# Nanobody mutations against a DUF2750 domain-containing protein

The starting design was a nanobody (VHH) set against a DUF2750 domain-containing protein from Pseudomonas morbosilactucae.

Target sequence: MTAHPQKLHNLLQMAPEARLDYFIRKIADFEVVWALVDAQGHLARGLDRSSVPFWPEEAIATLCACGPWQGFSAQPMVVTDFLARCPGLQVEVFPVPDQPGLRPDMAELVQQIREELAQYE

Starting nanobody: QVQLVESGGGSVQAGGSLRLSCAASGSISSFRTMGWFRQAPGKEREGVAALLVRSGLTYYANSVKGRFTVSLDNAKNTVYLQMNSLKPEDTALYYCAASLRLPSYGDLNGPYDYWGQGTQVTVSA

The predicted pose of the binder on its target:
Amino acid sequence: MTAHPQKLHNLLQMAPEARLDYFIRKIADFEVVWALVDAQGHLARGLDRSSVPFWPEEAIATLCACGPWQGFSAQPMVVTDFLARCPGLQVEVFPVPDQPGLRPDMAELVQQIREELAQYE
Amino acid sequence: QVQLVESGGGSVQAGGSLRLSCAASGSISSFRTMGWFRQAPGKEREGVAALLVRSGLTYYANSVKGRFTVSLDNAKNTVYLQMNSLKPEDTALYYCAASLRLPSYGDLNGPYDYWGQGTQVTVSA
């Protein structure tokens, strides 16, 4: 539950591809994804307004509530609700303050998450 | 089939505390959600608190936020509801429930597959 400072530092330093792999494993294991929402409950969007960022952990999402997302709050979403939204959006996976996240092919992302979920039955 | 058995109910004066327990007859690892409901005489049953088993994430009805805490002891296959600062309006029959499915987050009324028989909580003024 509590994120360790060394863990957070290591995660923030990972390459985007490693952050995508971590995201998939973590949300399949815990069955929860984290978004940022404004005071009205609207989801944060990427700088180009075409993507929606998501994070594997609350602490990470909270650290990323800065810059264009200043004042946003972390909000959980059950992984099945997340998957139901995927056909209608482009996800930006696990951006960090210094580096954007990957914007994967959404069909591939969904497939990878479903495969990972099957390992946890 | 897994059975859920509640205990810890009783009578208490307003401002007091009680801890309800819900023991499962088998492993709770197959459950995705466990929750607590209550029903007062003449009222509809309402969701009180829920816990997502794998993440430990919890959510509560607005009427009990800050006063009630749901928790899980995997080793004992037991879910608890700690009820503090009890009020007369908390008087109800309290039920434990479990689901094999993930509801939408915050949905206290999602379908539950297994139910206990309930334990009475009475709070006097």
């Amino acid at each position: 539950m509590t994120a360790h400072p060394q863990k957070l530092h290591n995660l923030l330093q990972m390459a985007p591809e490693a952050r995508l792999d971590y995201f998939i494993r973590k949300i399949a294991d815990f069955e929860v994804v984290w978004a940022l929402v404004d005071a009205q409950g609207h989801l944060a969007r990427g700088l180009d307004r075409s993507s929606v960022p998501f994070w594997p952990e609350e602490a990470i999402a909270t650290l990323c509530a800065c810059g264009p997302w200043q004042g946003f709050s972390a909000q959980p979403m059950v992984v099945t609700d997340f998957l139901a939204r995927c056909p209608g959006l482009q996800v930006e996976v696990f951006p960090v303050p210094d580096q954007p996240g990957l914007r994967p092919d959404m069909a591939e992302l969904v497939q990878q998450i479903r495969e990972e979920l099957a390992q946890y039955e | 089939q897994v059975q859920l058995v509640e205990s810890g109910g009783g009578s208490v004066q307003a401002g007091g505390s009680l801890r309800l327990s819900c023991a499962a007859s088998g492993s709770i690892s197959s459950f995705r959600t466990m929750g607590w409901f209550r029903q007062a005489p003449g009222k509809e049953r309402e969701g009180v608190a829920a816990l997502l088993v794998r993440s430990g994430l919890t959510y509560y009805a607005n009427s009990v936020k800050g006063r009630f805490t749901v928790s899980l002891d995997n080793a004992k296959n037991t879910v608890y509801l700690q009820m503090n600062s009890l009020k007369p309006e908390d008087t109800a029959l309290y039920y434990c429930a479990a689901s094999l499915r993930l509801p939408s987050y915050g949905d206290l009324n999602g379908p539950y597959d297994y139910w206990g028989q309930g334990t009475q909580v009475t709070v006097s003024a």

All structures and shifts in binding were computed, and none was checked by experiment. Numbering runs sequentially along each chain, without an antibody scheme.

The nanobody's R32 (CDR1) and R54 (CDR2) formed salt bridges with the target's E31 and D29, respectively. Also in CDR2, S55 lay against target F30 and V32, and L57 against target V32 and P76. In CDR3, L102 met target E31 and V78, S104 hydrogen-bonded to target D81, and Y105 rested on target P76 and V78.

## Y105->I

Predicted affinity rose with Y105->I. Isoleucine kept tyrosine's contacts with the target's P76 and V78 and added M77, suggesting that a branched aliphatic side chain fitted this nonpolar strand more closely. The mutation was carried forward.

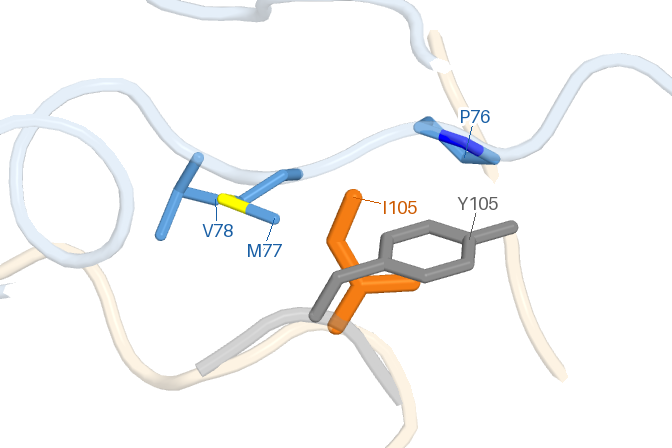
Y105->I beside target P76, M77 and V78, with the old side chain gray, the new one orange and target residues blue. Here and below, any dashes link polar atoms that lie close in one sampled model; the discussion ignores those that don't recur across predictions.

## L102->S

L102->S came out far behind the best design so far in the prediction. Leucine had leaned on the target's E31 and V78, and the mutant could not be placed reliably. Small, polar serine probably left that surface uncovered.

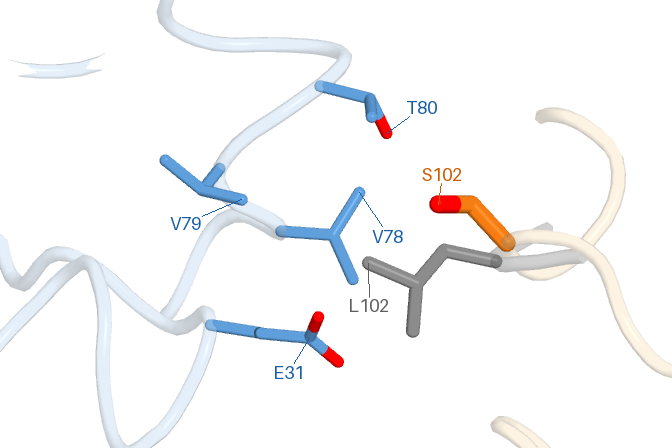
L102->S laid onto the earlier pose, with target E31, V78, V79 and T80.

## R54->W

R54->W was predicted to diminish binding greatly. Arginine had made a salt bridge and a backbone hydrogen bond to the target's D29 while lying against F30, E31 and Y120. Tryptophan cannot form that salt bridge, which may explain why no dependable binding mode emerged.

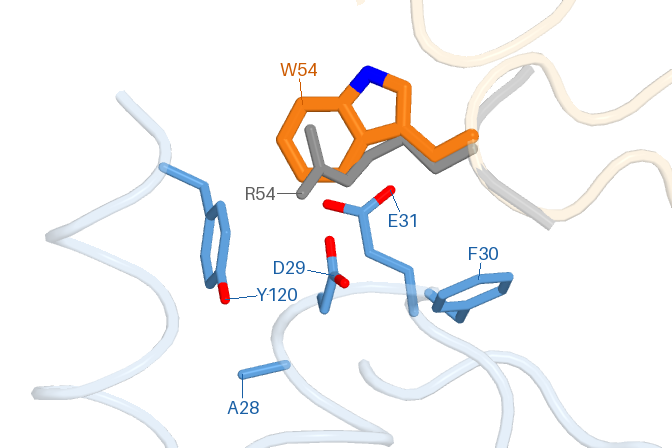
R54->W superimposed on the earlier pose, near target D29, F30, E31 and Y120.

## R54->E

With R54->E, predicted affinity fell steeply. The complex was uncertain, but reversing the charge beside the target's acidic D29 and E31 would be expected to turn attraction into repulsion.

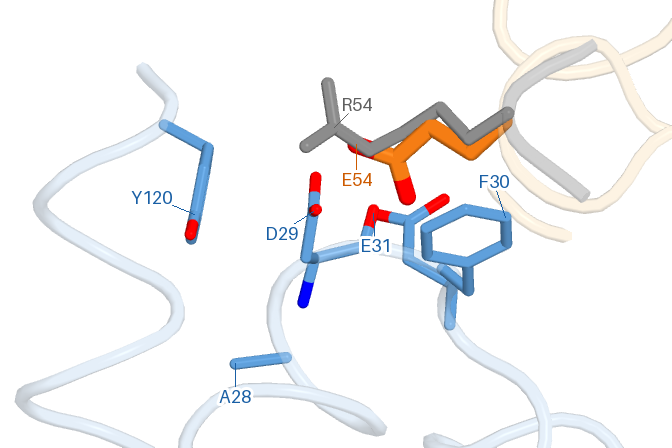
R54->E overlaid on the earlier pose, near target D29, F30, E31 and Y120.

## L57->W

L57->W gave a much poorer predicted binder. Leucine had nestled against the target's strand residues V32, W34 and P76, whereas the mutant found no convincing position. The indole may have been too bulky for that patch.

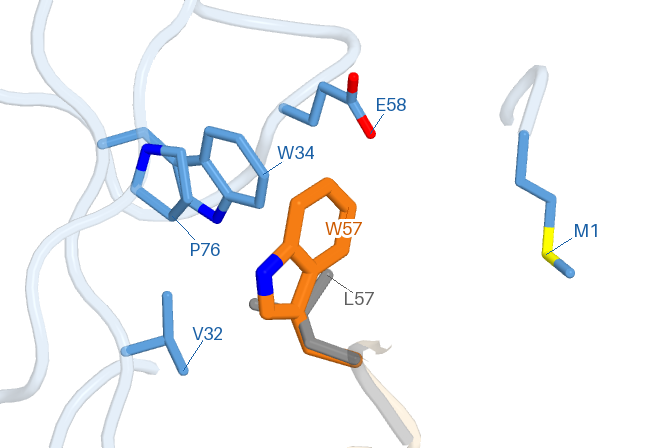
L57->W with target V32, W34 and P76.

## L102->F and S104->K

Together, L102->F and S104->K sharply lowered predicted affinity. Leucine had contacted the target's E31 and V78, and serine had hydrogen-bonded to its D81. Both replacements were larger and may have crowded the interface, but the placement was unreliable and their effects could not be separated.

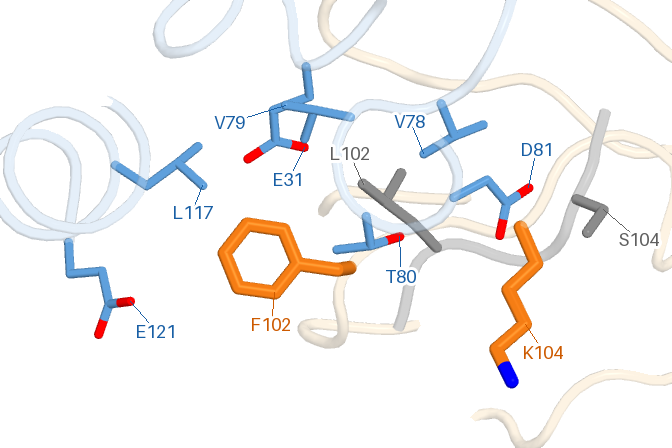
L102->F and S104->K among target residues including E31, V78 and D81.

## P103->D and S104->R

The design with P103->D and S104->R finished far behind in the prediction. In CDR3, aspartate only grazed the target's V78, as proline had, while arginine replaced serine's hydrogen bond to target D81 with a salt bridge. These seemingly favorable contacts did not explain the loss.

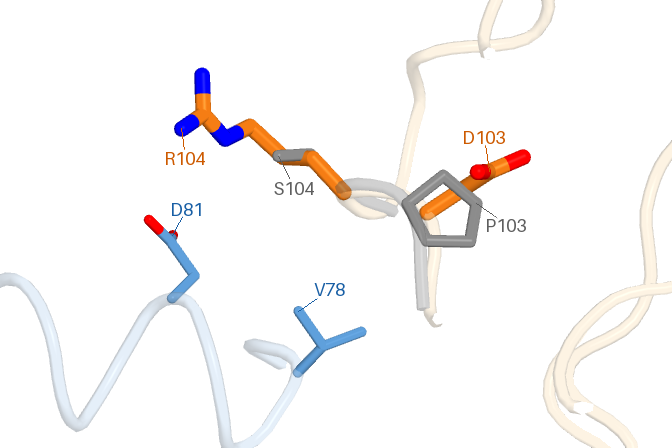
P103->D and S104->R beside target V78 and D81.

## S55->A and I105->R

Combining S55->A with I105->R was predicted to diminish binding substantially. Alanine kept serine's contact with target V32 but lost F30. Arginine gave up isoleucine's hold on target P76, M77 and V78 and sat near the target's R85, another positive charge.

Other contacts shifted too. The nanobody's R54 gained a salt bridge to target E31 but no longer packed against F30, E31 or Y120. Target T80 picked up a contact with the nanobody's L102 and a backbone hydrogen bond with its P103. Lost packing and repulsion plausibly outweighed these gains, though neither mutation was tried alone.

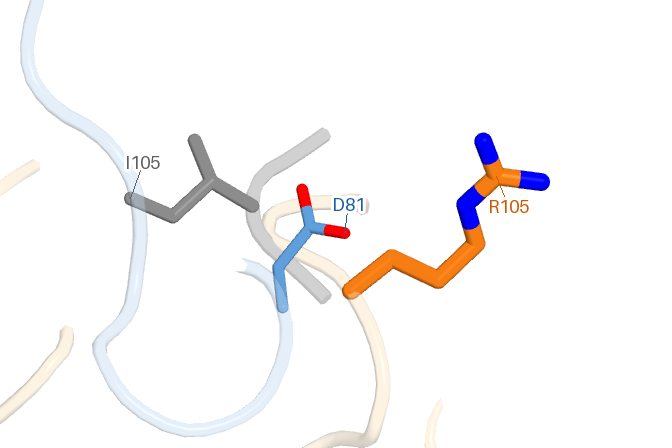
I105->R near target D81, with the old binder laid onto the new pose.

## I105->V

Predicted affinity fell markedly with I105->V. Valine still met the target's P76 and M77 but, unlike isoleucine, missed V78. Being one carbon shorter, it apparently could not span the strand.

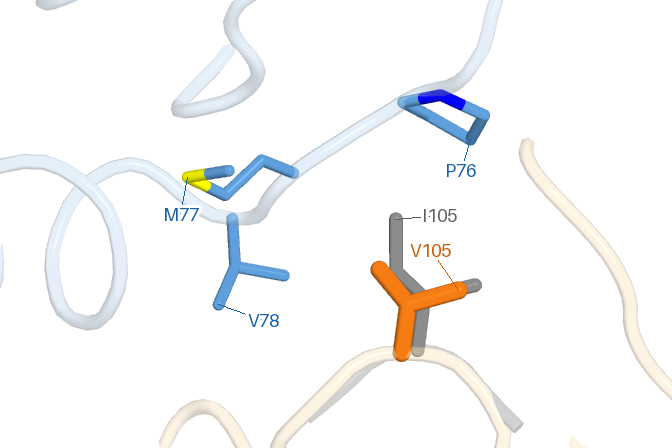
I105->V against target P76, M77 and V78.

## S104->K and I105->F

S104->K with I105->F made a far poorer predicted binder. Lysine merely brushed the target's V78 and D81, losing serine's hydrogen bond. Phenylalanine retained target P76 but lost M77 and V78. Either loss could have contributed.

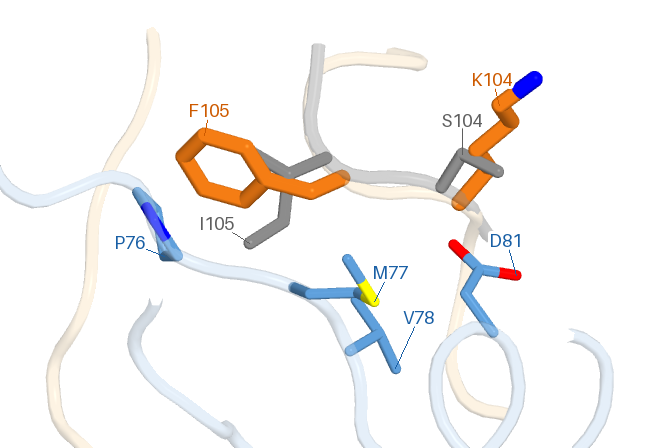
S104->K and I105->F with target P76, M77, V78 and D81.

## L102->P

L102->P landed far behind in the prediction. No trustworthy arrangement replaced leucine's fit against the target's E31 and V78. Proline has less reach and restricts the backbone, so it may also have distorted CDR3.

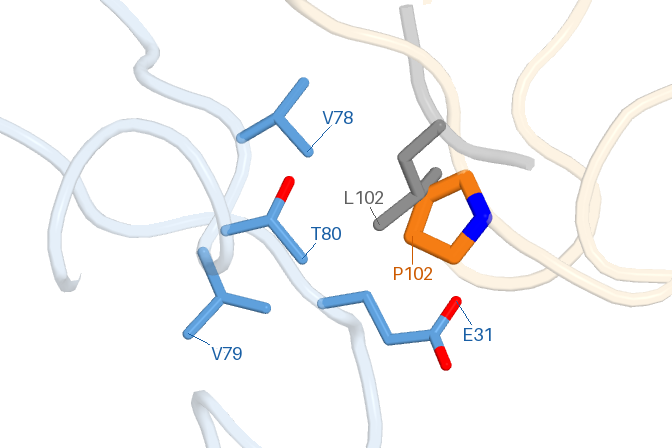
L102->P near target E31, V78, V79 and T80.

## L52->M

L52->M, in CDR2, caused a large fall in predicted affinity. Leucine had only skimmed the target's V32 and V78, and the mutant's placement was doubtful. Such faint contacts offered no clear explanation.

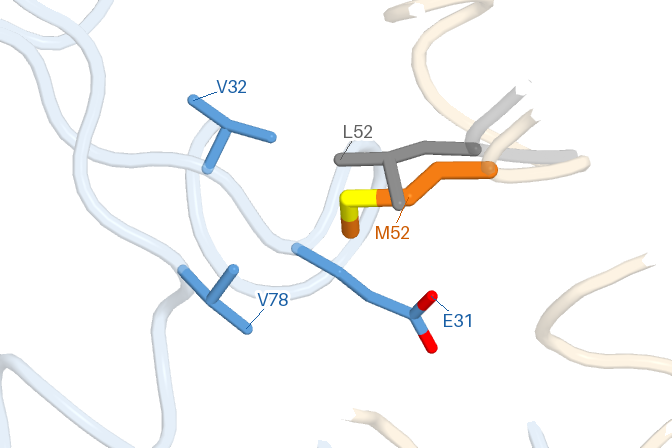
L52->M near target E31, V32 and V78.

## L102->Y

L102->Y was predicted to diminish binding severely. Leucine had sat against the target's E31 and V78, while tyrosine yielded no well-defined complex. Since smaller residues had also fared badly, the site seemed to need leucine's shape as well as its nonpolar character.

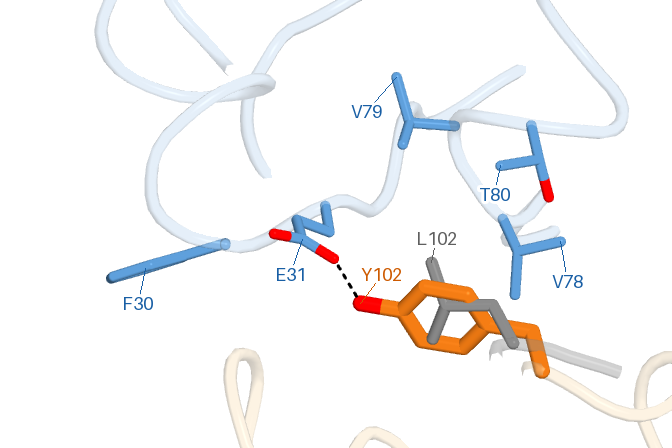
L102->Y among target residues including F30, E31 and V78.

## L52->Y

L52->Y came out ahead in the prediction, compared with the best design so far, which still carried only Y105->I. Where leucine had scarcely reached the target's V32 and V78, tyrosine settled against V78. A rigid ring may have filled space that neither leucine nor flexible methionine occupied well. The mutation was kept.

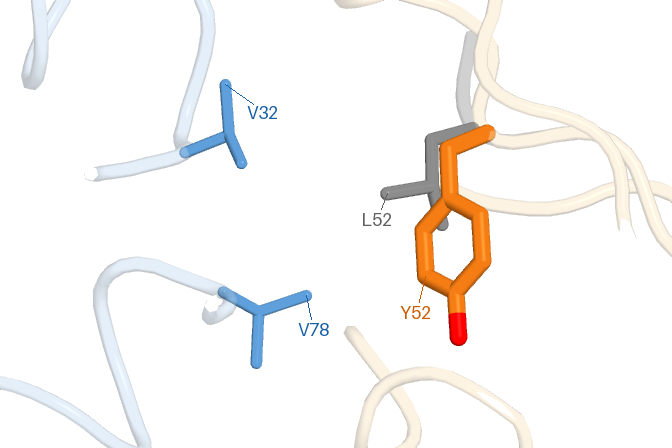
L52->Y beside target V32 and V78.

## S55->D

Adding S55->D produced a much poorer predicted binder. Serine had rested on the target's V32, and the mutant's binding mode was unresolved. A carboxylate was probably unwelcome beside that valine and the target's acidic E31.

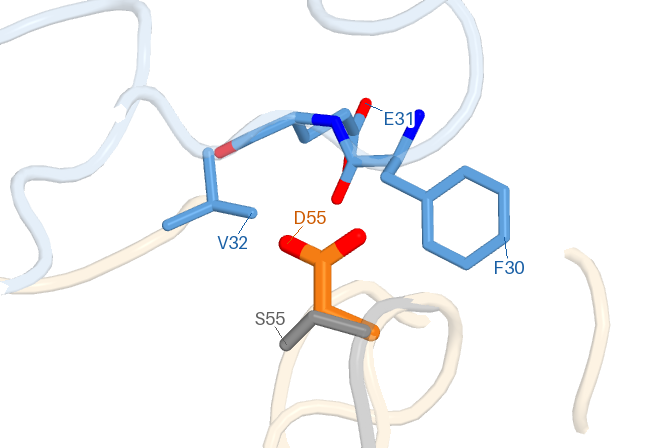
S55->D laid onto the earlier pose, with target F30, E31 and V32.

## T33->N and P103->H

Predicted affinity rose when T33->N and P103->H were made together. Position 33 in CDR1 had no lasting target contact before or after, and histidine, like proline, touched the target's V78 only lightly. The contacts did not account for the gain, and neither mutation could be credited alone. Both were kept.

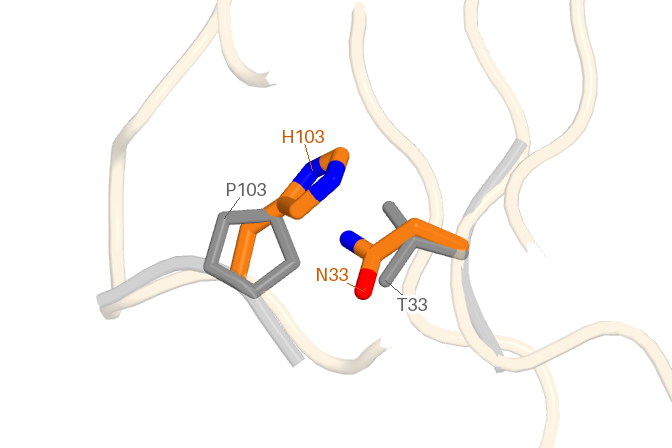
T33->N and P103->H, with no target residue close enough to be drawn.

## The design with T33->N, L52->Y, P103->H and Y105->I

The best design overall combined these four mutations. It was a far better predicted binder than the start, and its interface was modelled with confidence.

Final nanobody: QVQLVESGGGSVQAGGSLRLSCAASGSISSFRNMGWFRQAPGKEREGVAALYVRSGLTYYANSVKGRFTVSLDNAKNTVYLQMNSLKPEDTALYYCAASLRLHSIGDLNGPYDYWGQGTQVTVSA

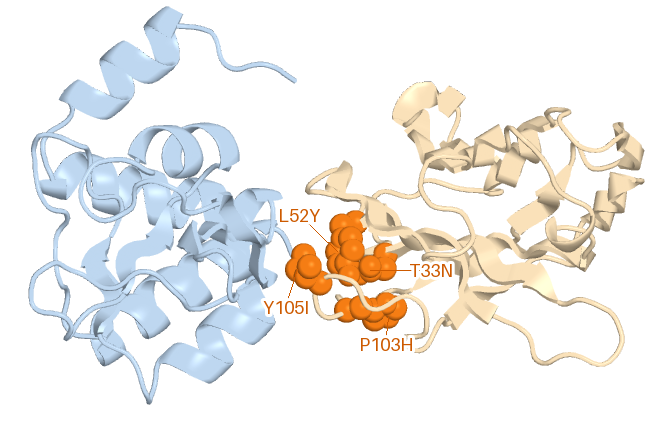
The whole final complex, with the target pale blue, the nanobody pale orange and the mutated side chains as orange spheres.

## What this target wants from a binder

The predictions favored closely fitting side chains over the target's nonpolar strands. On the nanobody, these were isoleucine at 105 spanning target P76 to V78, tyrosine at 52 and leucine at 102 against target V78, and leucine at 57 against target W34 and P76.

Around that patch, they favored partners for the target's acids: arginine at 54 for D29, and serine at 104 for D81, although 104 was only changed alongside other positions. The nanobody's R32 paired with target E31 but was never varied. Its small, neutral S55 suited target V32, and its N33 and H103 were favored as a pair for unclear reasons.

The predictions argued against acidic residues at nanobody positions 54 and 55, tryptophan at 54 or 57, methionine at 52, valine at 105 and every replacement tried at 102. Long basic residues at 104, and arginine or phenylalanine at 105, were disfavored in the combinations tried.